Student: The target is a glutathione-dependent peroxiredoxin: MAIQIGDTLPNVNLYELSDQGPVALSTESLFSDKKVVIFALPGAFTPTCSAAHVPGFVVNADKIKALGVDEIICVSVNDAWVMGAWGHQQNATALRMLGDGSADFTEAVDLVKDLTGAGMGVRSQRYALIAVDGVVTWIGIDPTGLDQSSAESVMAQL

The starting binder is this nanobody: EVQLVESGGGLVQPGGSLTLSCAASGSISNIHLFAWYRQAPGKKRELVAGILRNGNAWYADSVKGRFTISRDNAKNSVYLQMNSLRAEDTAVYYCAVIPGKFTGEKHWGQGTLVTVSS

The predicted pose of the binder on its target:
Amino acid sequence: MAIQIGDTLPNVNLYELSDQGPVALSTESLFSDKKVVIFALPGAFTPTCSAAHVPGFVVNADKIKALGVDEIICVSVNDAWVMGAWGHQQNATALRMLGDGSADFTEAVDLVKDLTGAGMGVRSQRYALIAVDGVVTWIGIDPTGLDQSSAESVMAQL
Amino acid sequence: EVQLVESGGGLVQPGGSLTLSCAASGSISNIHLFAWYRQAPGKKRELVAGILRNGNAWYADSVKGRFTISRDNAKNSVYLQMNSLRAEDTAVYYCAVIPGKFTGEKHWGQGTLVTVSS
């Protein structure tokens, strides 16, 4: 069952590209004592993700942080090298671009999108959530399109 | 093991008020999350309100402005003040806890019935 309001975020690793290569970050270390926005999408460099989803959060990042959010985190079933390169292309310095390359986080929250028929493998559905100290306080899921998981929709819940 | 004892449910007229309470006991001290959920007949259990140890609270849209959650950390207890009750608030209300950060599944109380009817 998909993660819901009142659930604890899973304790798994996500991966971020640093100057020294990929770094494993526990989700506990990312989320403890913080208010975070997490948004997820089917893949780095793909059309809607690159044209609308990430840019929406980039443009609104300062407003979102001014509303009390400590971190804005993008998650995709891609490795940290891909997420780092994509973050550079998107000028997404205000966001944390984290890889879920083995789908550990995506499977734990039960928001898988199976794109093996498109040659993309097991990926993430499009969603956004707000969490406080590891507890989900709001979630918006987009089985199609970009609406509930947009930066605008997230700001309306902050 | 955590044990939860709920109280305060009952029959109330529309527009009325009730206070639910839940005390947690057992081998637990610093409860991370207290929450209230409810389940109406034929519906899925839904979150009503949650509150963290530091007092940070959030509410389902359907109850914002009418319900207030609070907790007493010294007593390991949580309360739900329900004002301006409506027929759609009729449900079994469940207390839930997450004992520690990132430590696993929720623990549930047995539930207390709230009926809003004239």

How does it sit on the target?

Tutor: Every structure and binding outcome here is computed, and nothing is measured. Numbering is sequential along each chain, not by an antibody scheme. The binder's CDR2 lies against target strand residues Val132, Val135 and Thr137. CDR3 rests Phe102 near the target's Phe31 and pairs Lys101 and Lys106 with target aspartates. His32 in CDR1 hydrogen-bonds to the target's Asp133 backbone, and framework Leu47 touches target Ile5.

Student: The binder's Trp58, in CDR2, rests on target Val135 and Thr137. In the model, does W58T tighten or loosen the complex?

Tutor: It loosens the modelled complex greatly, so the start remains the current lead. No reliable pose emerges. Threonine is probably too small to cover this largely nonpolar patch.

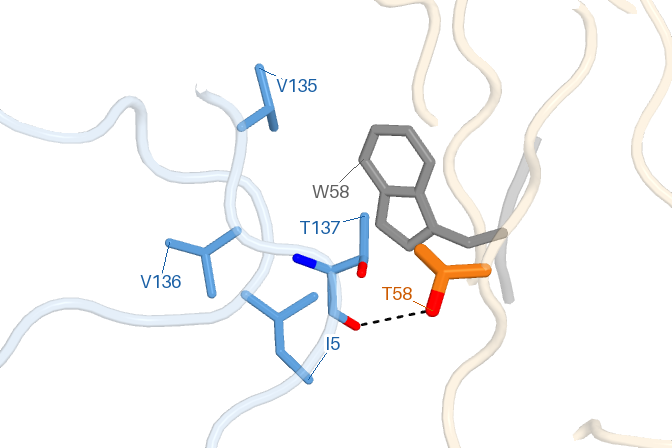
W58T beside target Ile5, Val135 and Thr137, with the old side chain gray, the new one orange and target residues blue. Throughout, dashed lines are the polar contacts of just the one model drawn; the text counts only contacts that most of the models share.

Student: Would swapping the current lead for W58F, at that same site, improve predicted binding?

Tutor: Yes, a large improvement, and this candidate becomes the current lead. Phe58 keeps target Val135 and Thr137 and adds Ile5 and Gly6, while the binder's Asn56 now meets target Val132. The smaller ring may seat better while still burying nonpolar surface.

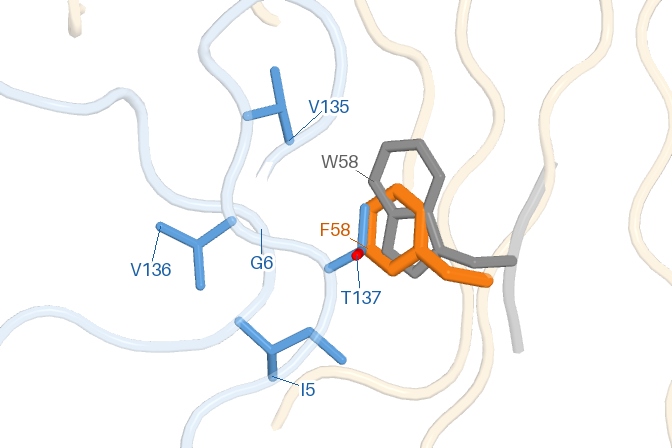
W58F beside target Ile5, Gly6, Val135 and Thr137.

Student: Leu33 in CDR1 contacts target Val135, and Gly104 in CDR3 grazes target Thr8. Good or bad for predicted binding: L33I+G104F?

Tutor: Very bad, and the model cannot place the binder confidently. Isoleucine's branching near the backbone or the added ring could disturb the fit, but their effects can't be separated.

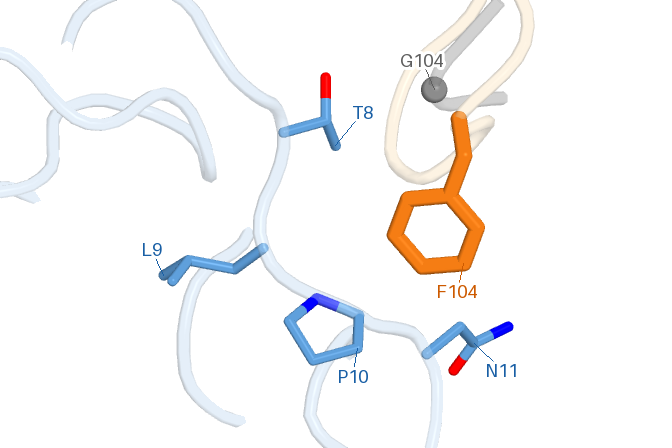
G104F beside target Thr8, Leu9, Pro10 and Asn11.

Student: Thr103 in CDR3 has no lasting target contact. Assume T103D is introduced. Is binding predicted to drop?

Tutor: Yes, it's predicted to drop. Asp103 only brushes target Thr8. Bringing a charge near the interface without a partner may cost more than it returns.

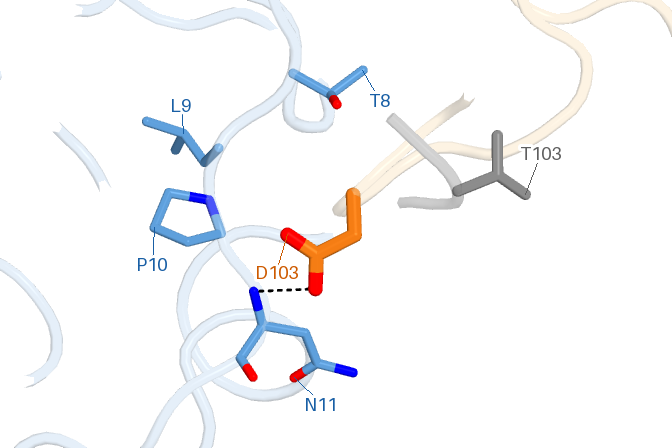
T103D beside target Thr8, Leu9, Pro10 and Asn11.

Student: Asn56 in CDR2 leans on target Val132, and the binder's Gly104 skims target Thr8. If N56D+G104P were built, would it beat the current lead?

Tutor: Probably not; they're predicted to be about even, so the lead stays. Asp56 has only a glancing contact with Val132, as does Pro104 with Thr8. Neither seems to add a useful interaction.

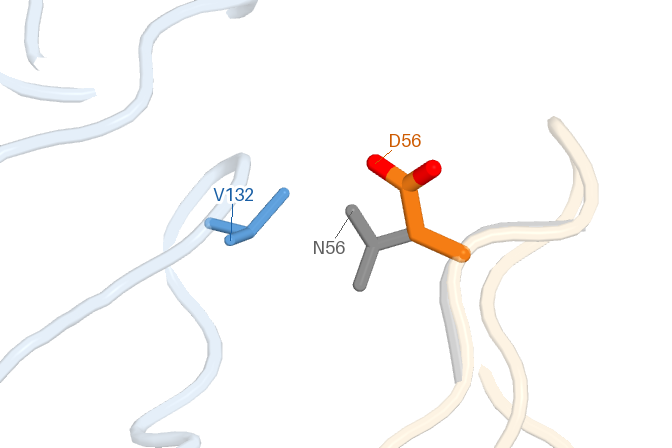
N56D beside target Val132.

Student: Leu52 in CDR2 covers target Val132 and Val135, and Phe102 in CDR3 nestles among target Glu28, Phe31, Ser32 and Gly134. Does L52F+F102E tighten or loosen the modelled complex?

Tutor: It loosens it greatly, leaving no dependable pose. Replacing a packed ring with a negative charge near target Glu28 is a plausible cause, though extra bulk at binder position 52 could also contribute.

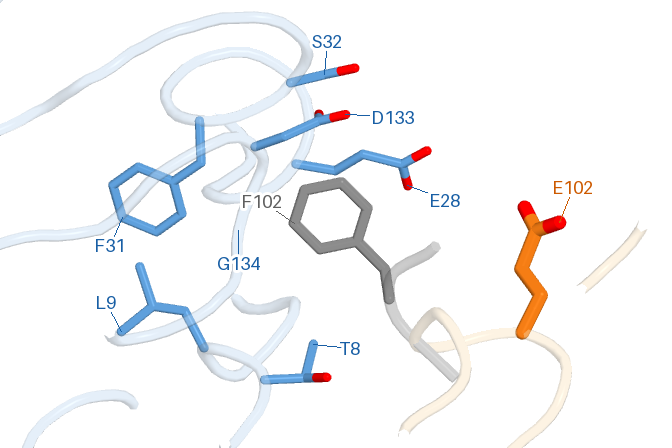
F102E, laid onto the earlier design's pose, beside target Glu28, Phe31, Ser32 and Gly134.

Student: Lys101 in CDR3 forms salt bridges with target Asp33 and Asp133. Would switching to K101N improve on the current lead?

Tutor: No, a large predicted setback, with the binder's placement uncertain. Asparagine is short and neutral, so it presumably cannot replace a lysine that links two acidic target loops.

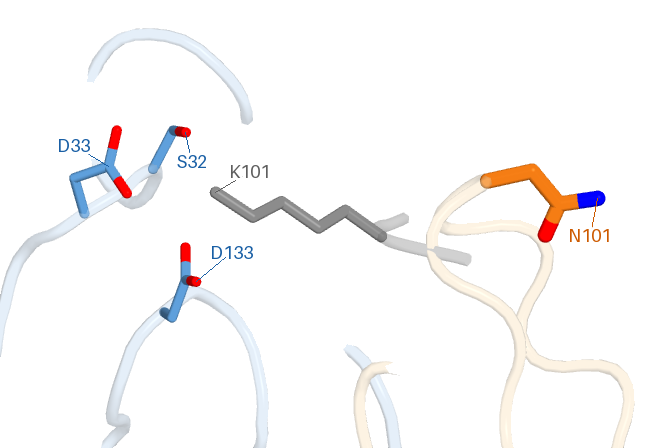
K101N, laid onto the earlier design's pose, beside target Ser32, Asp33 and Asp133.

Student: The binder's Phe58 touches target Ile5, Gly6, Val135 and Thr137, and Lys106 in CDR3 pairs with target Asp7. Is F58Y+K106Q good or bad for predicted binding?

Tutor: Very bad, with no trustworthy pose. Glutamine cannot form a salt bridge, and tyrosine brings a hydroxyl to a mostly nonpolar site. Either could be responsible.

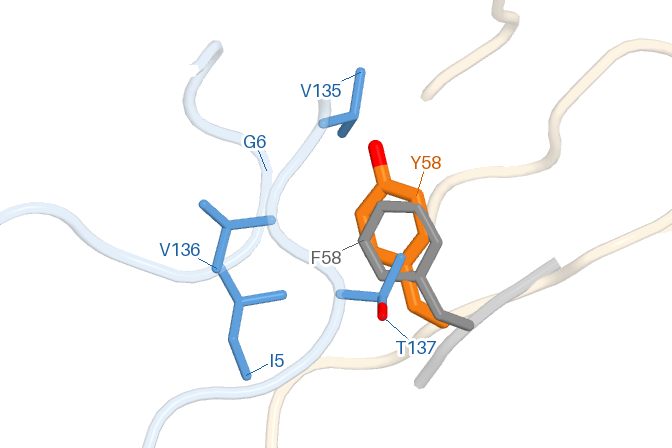
F58Y beside target Ile5, Gly6, Val135 and Thr137.

Student: Assume F58Y is introduced alone, on that same patch. Is binding predicted to drop?

Tutor: Yes, it's predicted to drop sharply, again without a settled pose. The hydroxyl alone is enough, perhaps because it crowds the site or sheds water without gaining a hydrogen bond. The effect of K106Q remains unknown.

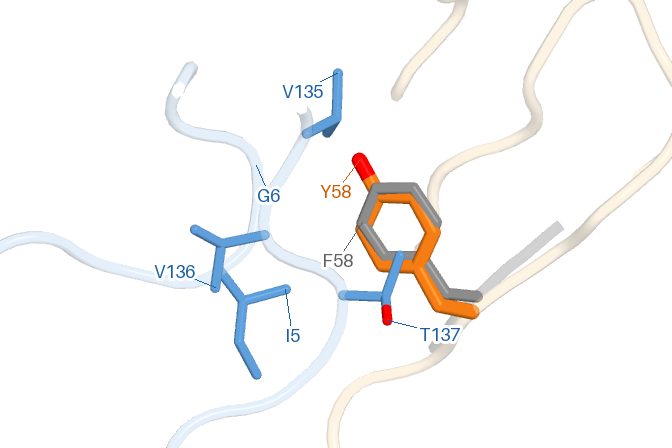
F58Y with target Ile5, Gly6, Val135, Val136 and Thr137.

Student: In CDR3, Thr103 makes no steady contact and Gly104 just reaches target Thr8. If T103D+G104R were built, would it beat the current lead?

Tutor: Most likely, yes. It's predicted to bind better and becomes the current lead, keeping W58F. Asp103 makes a backbone hydrogen bond to target Thr8. Arg104 hydrogen-bonds to the backbones of target Thr8 and Ala108 and lies against Thr8 and Pro10. Since T103D alone is a setback, arginine appears to drive the gain, its long side chain reaching backbone carbonyls. Whether it needs Asp103 is untested.

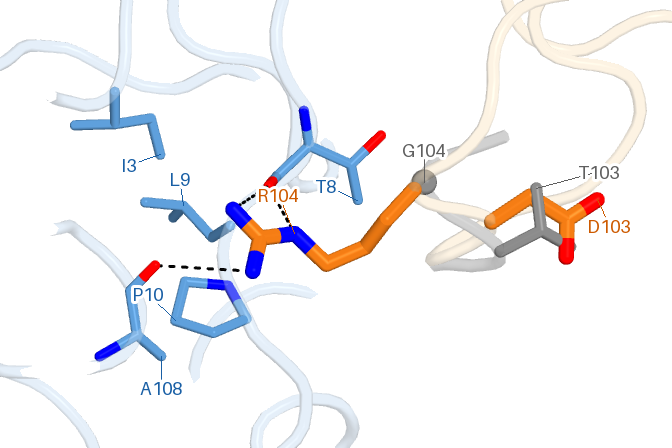
T103D+G104R beside target Thr8, Pro10 and Ala108.

Student: The binder's Leu33 touches target Val135, while its Lys101 bonds with target Ser32, Asp33 and Asp133. In the model, does L33H+K101R tighten or loosen the complex?

Tutor: It loosens the modelled complex greatly. His33 keeps Val135 and hydrogen-bonds to the target's Gly6 backbone, and Arg101 keeps lysine's partners. Other contacts come and go: the binder's Phe102 trades target Ser32 for Asn11, its Arg104 loses target Pro10, and its Lys106 loses a hydrogen bond to Gly6. The bulkier pair may push the loops out of position.

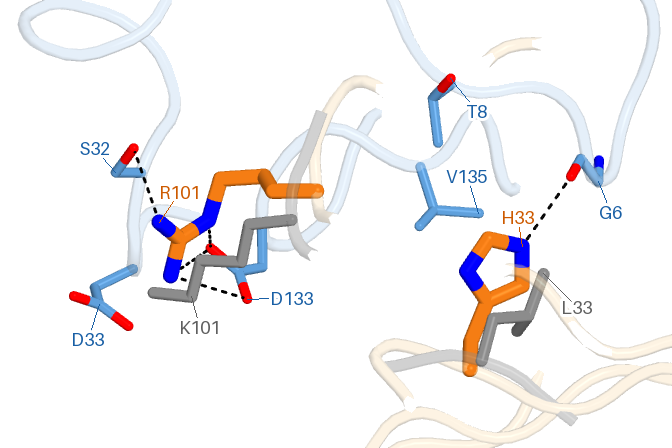
L33H+K101R beside target Gly6, Ser32, Asp33, Asp133 and Val135.

Student: The binder's Asp103 and Arg104 both engage target Thr8, with Arg104 also reaching target Pro10 and Ala108. Would moving to D103S+R104P improve predicted binding?

Tutor: No, a setback. Ser103 preserves the backbone hydrogen bond, but Pro104 makes no lasting contact, which suggests that losing arginine is the main cost.

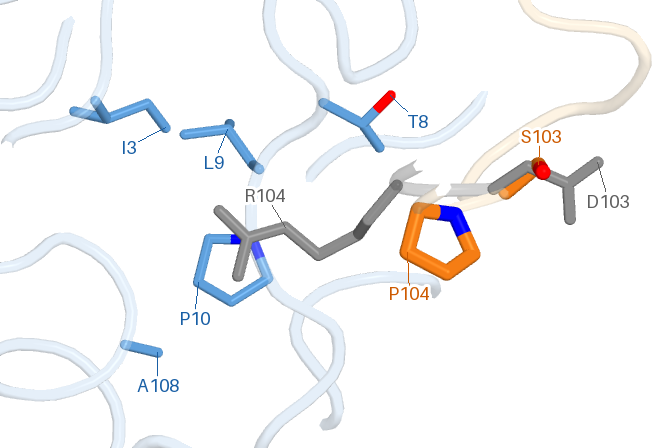
D103S+R104P beside target Thr8, Pro10 and Ala108.

Student: The binder's Leu33 sits against target Val135. Good or bad for predicted binding: L33Y?

Tutor: Very bad. Tyr33 retains Val135, touches target Gly6 and hydrogen-bonds to its backbone, so the contacts don't explain the loss. A ring may simply be too bulky here.

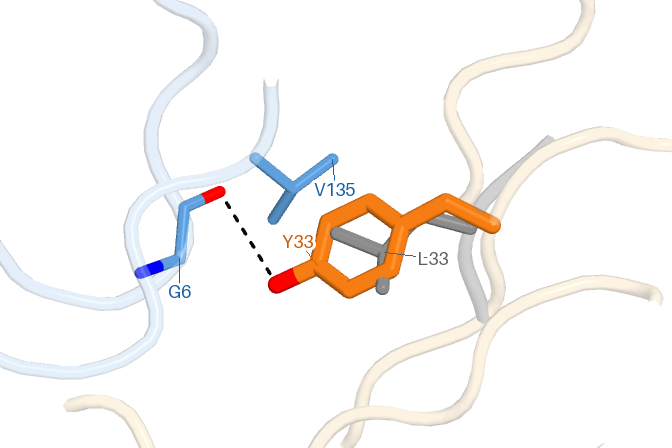
L33Y beside target Gly6 and Val135.

Student: In CDR2, Leu52 covers target Val132 and Val135, and Phe58 spans target Ile5, Gly6, Val135 and Thr137. Assume L52F+F58W is introduced. Is binding predicted to drop?

Tutor: Yes, it's predicted to drop steeply, and no clear pose forms. Enlarging both side chains probably overfills the space around Val135. Tryptophan already ranks well below phenylalanine at 58, so L52F's share is unclear.

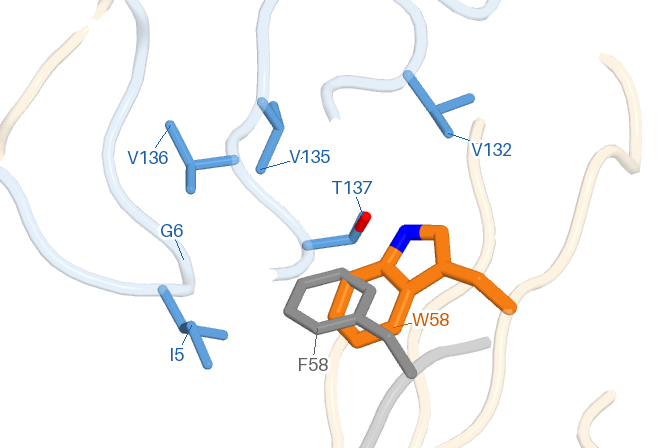
F58W beside target Ile5, Gly6, Val132, Val135 and Thr137.

Student: The binder's Lys101 bonds with target Ser32, Asp33 and Asp133, and its Lys106 with target Gly6 and Asp7. If K101V+K106R were built, would it beat the current lead?

Tutor: Probably not; it's predicted to fall far short. Arg106 keeps both interactions, but Val101 merely grazes Ser32 and Asp133, and the binder's Leu33 loses target Val135. The missing salt bridges are the likelier cause, consistent with K101N.

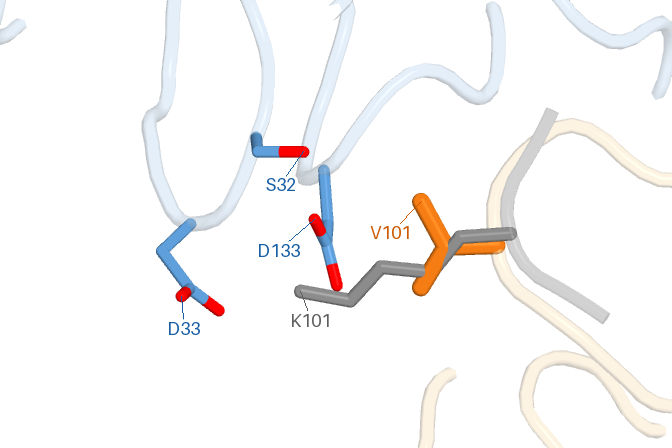
K101V beside target Ser32, Asp33 and Asp133.

Student: Next to Phe58 on its nonpolar patch, the binder's Tyr59 brushes target Ile5. Does F58Y+Y59F tighten or loosen the modelled complex?

Tutor: It loosens it greatly. Tyr58 touches the same target residues as phenylalanine, and Phe59 has no stable contact, so the contacts reveal little. The result for F58Y alone points to the hydroxyl at 58.

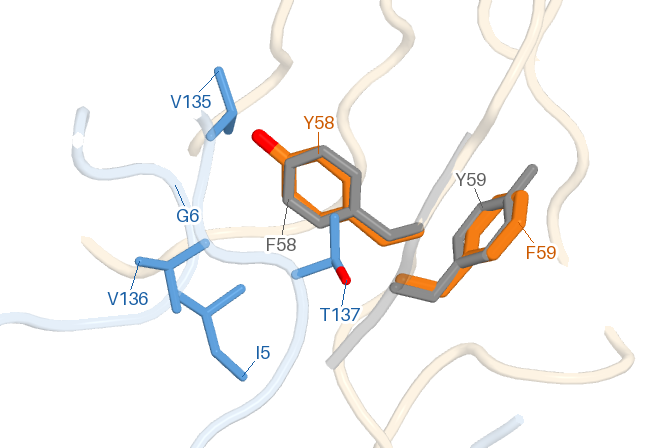
F58Y+Y59F beside target Ile5, Gly6, Val135 and Thr137.

Student: In CDR2, Asn54 has no consistent target contact, and Asn56 rests on target Val132. Would swapping the current lead for N54S+N56Y improve predicted binding?

Tutor: Yes, an improvement, making this candidate the current lead. Tyr56 keeps Val132 and hydrogen-bonds to target Lys35, while Ser54 makes no steady contact. Tyrosine plausibly suits this spot because its hydroxyl finds a partner, though neither mutation is tested alone.

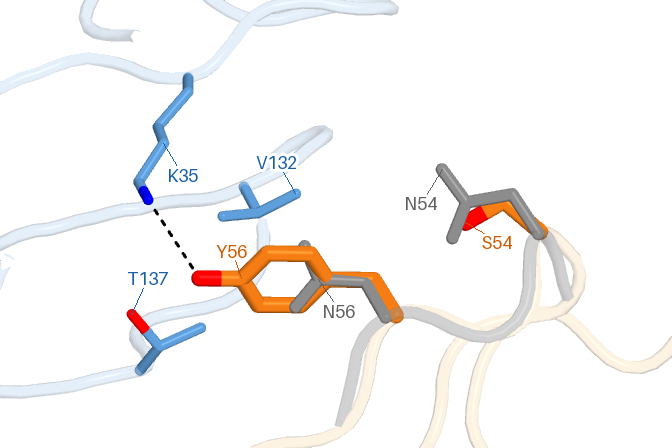
N54S+N56Y beside target Lys35, Val132 and Thr137.

Student: Which candidate is best overall?

Tutor: The one carrying N54S+N56Y+W58F+T103D+G104R, which has a confidently modelled interface and is predicted to bind far better than the start: EVQLVESGGGLVQPGGSLTLSCAASGSISNIHLFAWYRQAPGKKRELVAGILRSGYAFYADSVKGRFTISRDNAKNSVYLQMNSLRAEDTAVYYCAVIPGKFDREKHWGQGTLVTVSS

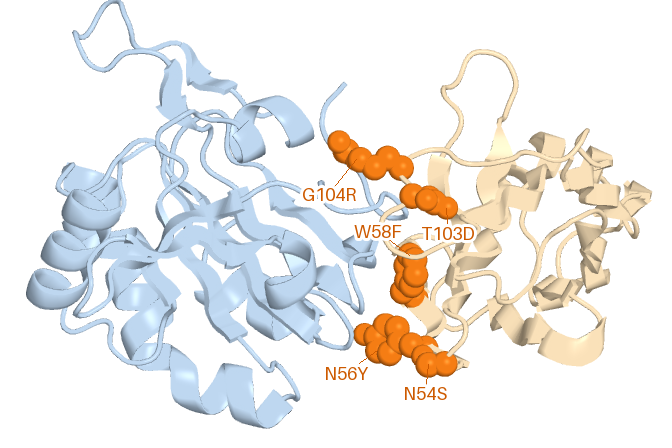
The whole final complex, with the target pale blue, the binder pale orange and side chains that differ from the start as orange spheres.

Student: What does this target want from a binder?

Tutor: The predictions favor closely fitted nonpolar side chains around the target's Val135: phenylalanine at binder position 58, with leucines retained at 33 and 52. Nearby, the binder's Tyr56 offers a ring to target Val132 and a hydroxyl to target Lys35.

In CDR3, they favor Lys101 between target Asp33 and Asp133, and Arg104 reaching the target backbone at Thr8 and Ala108. The best candidate also keeps Phe102 against target Phe31 and Lys106 paired with target Asp7, though neither is varied alone.

They argue against threonine, tryptophan or tyrosine at binder position 58, a bulky ring at 33, a neutral residue at 101, and Asp103 without Arg104. An extra hydrogen bond is no guarantee of better predicted binding, as the side chain apparently has to fit its site too.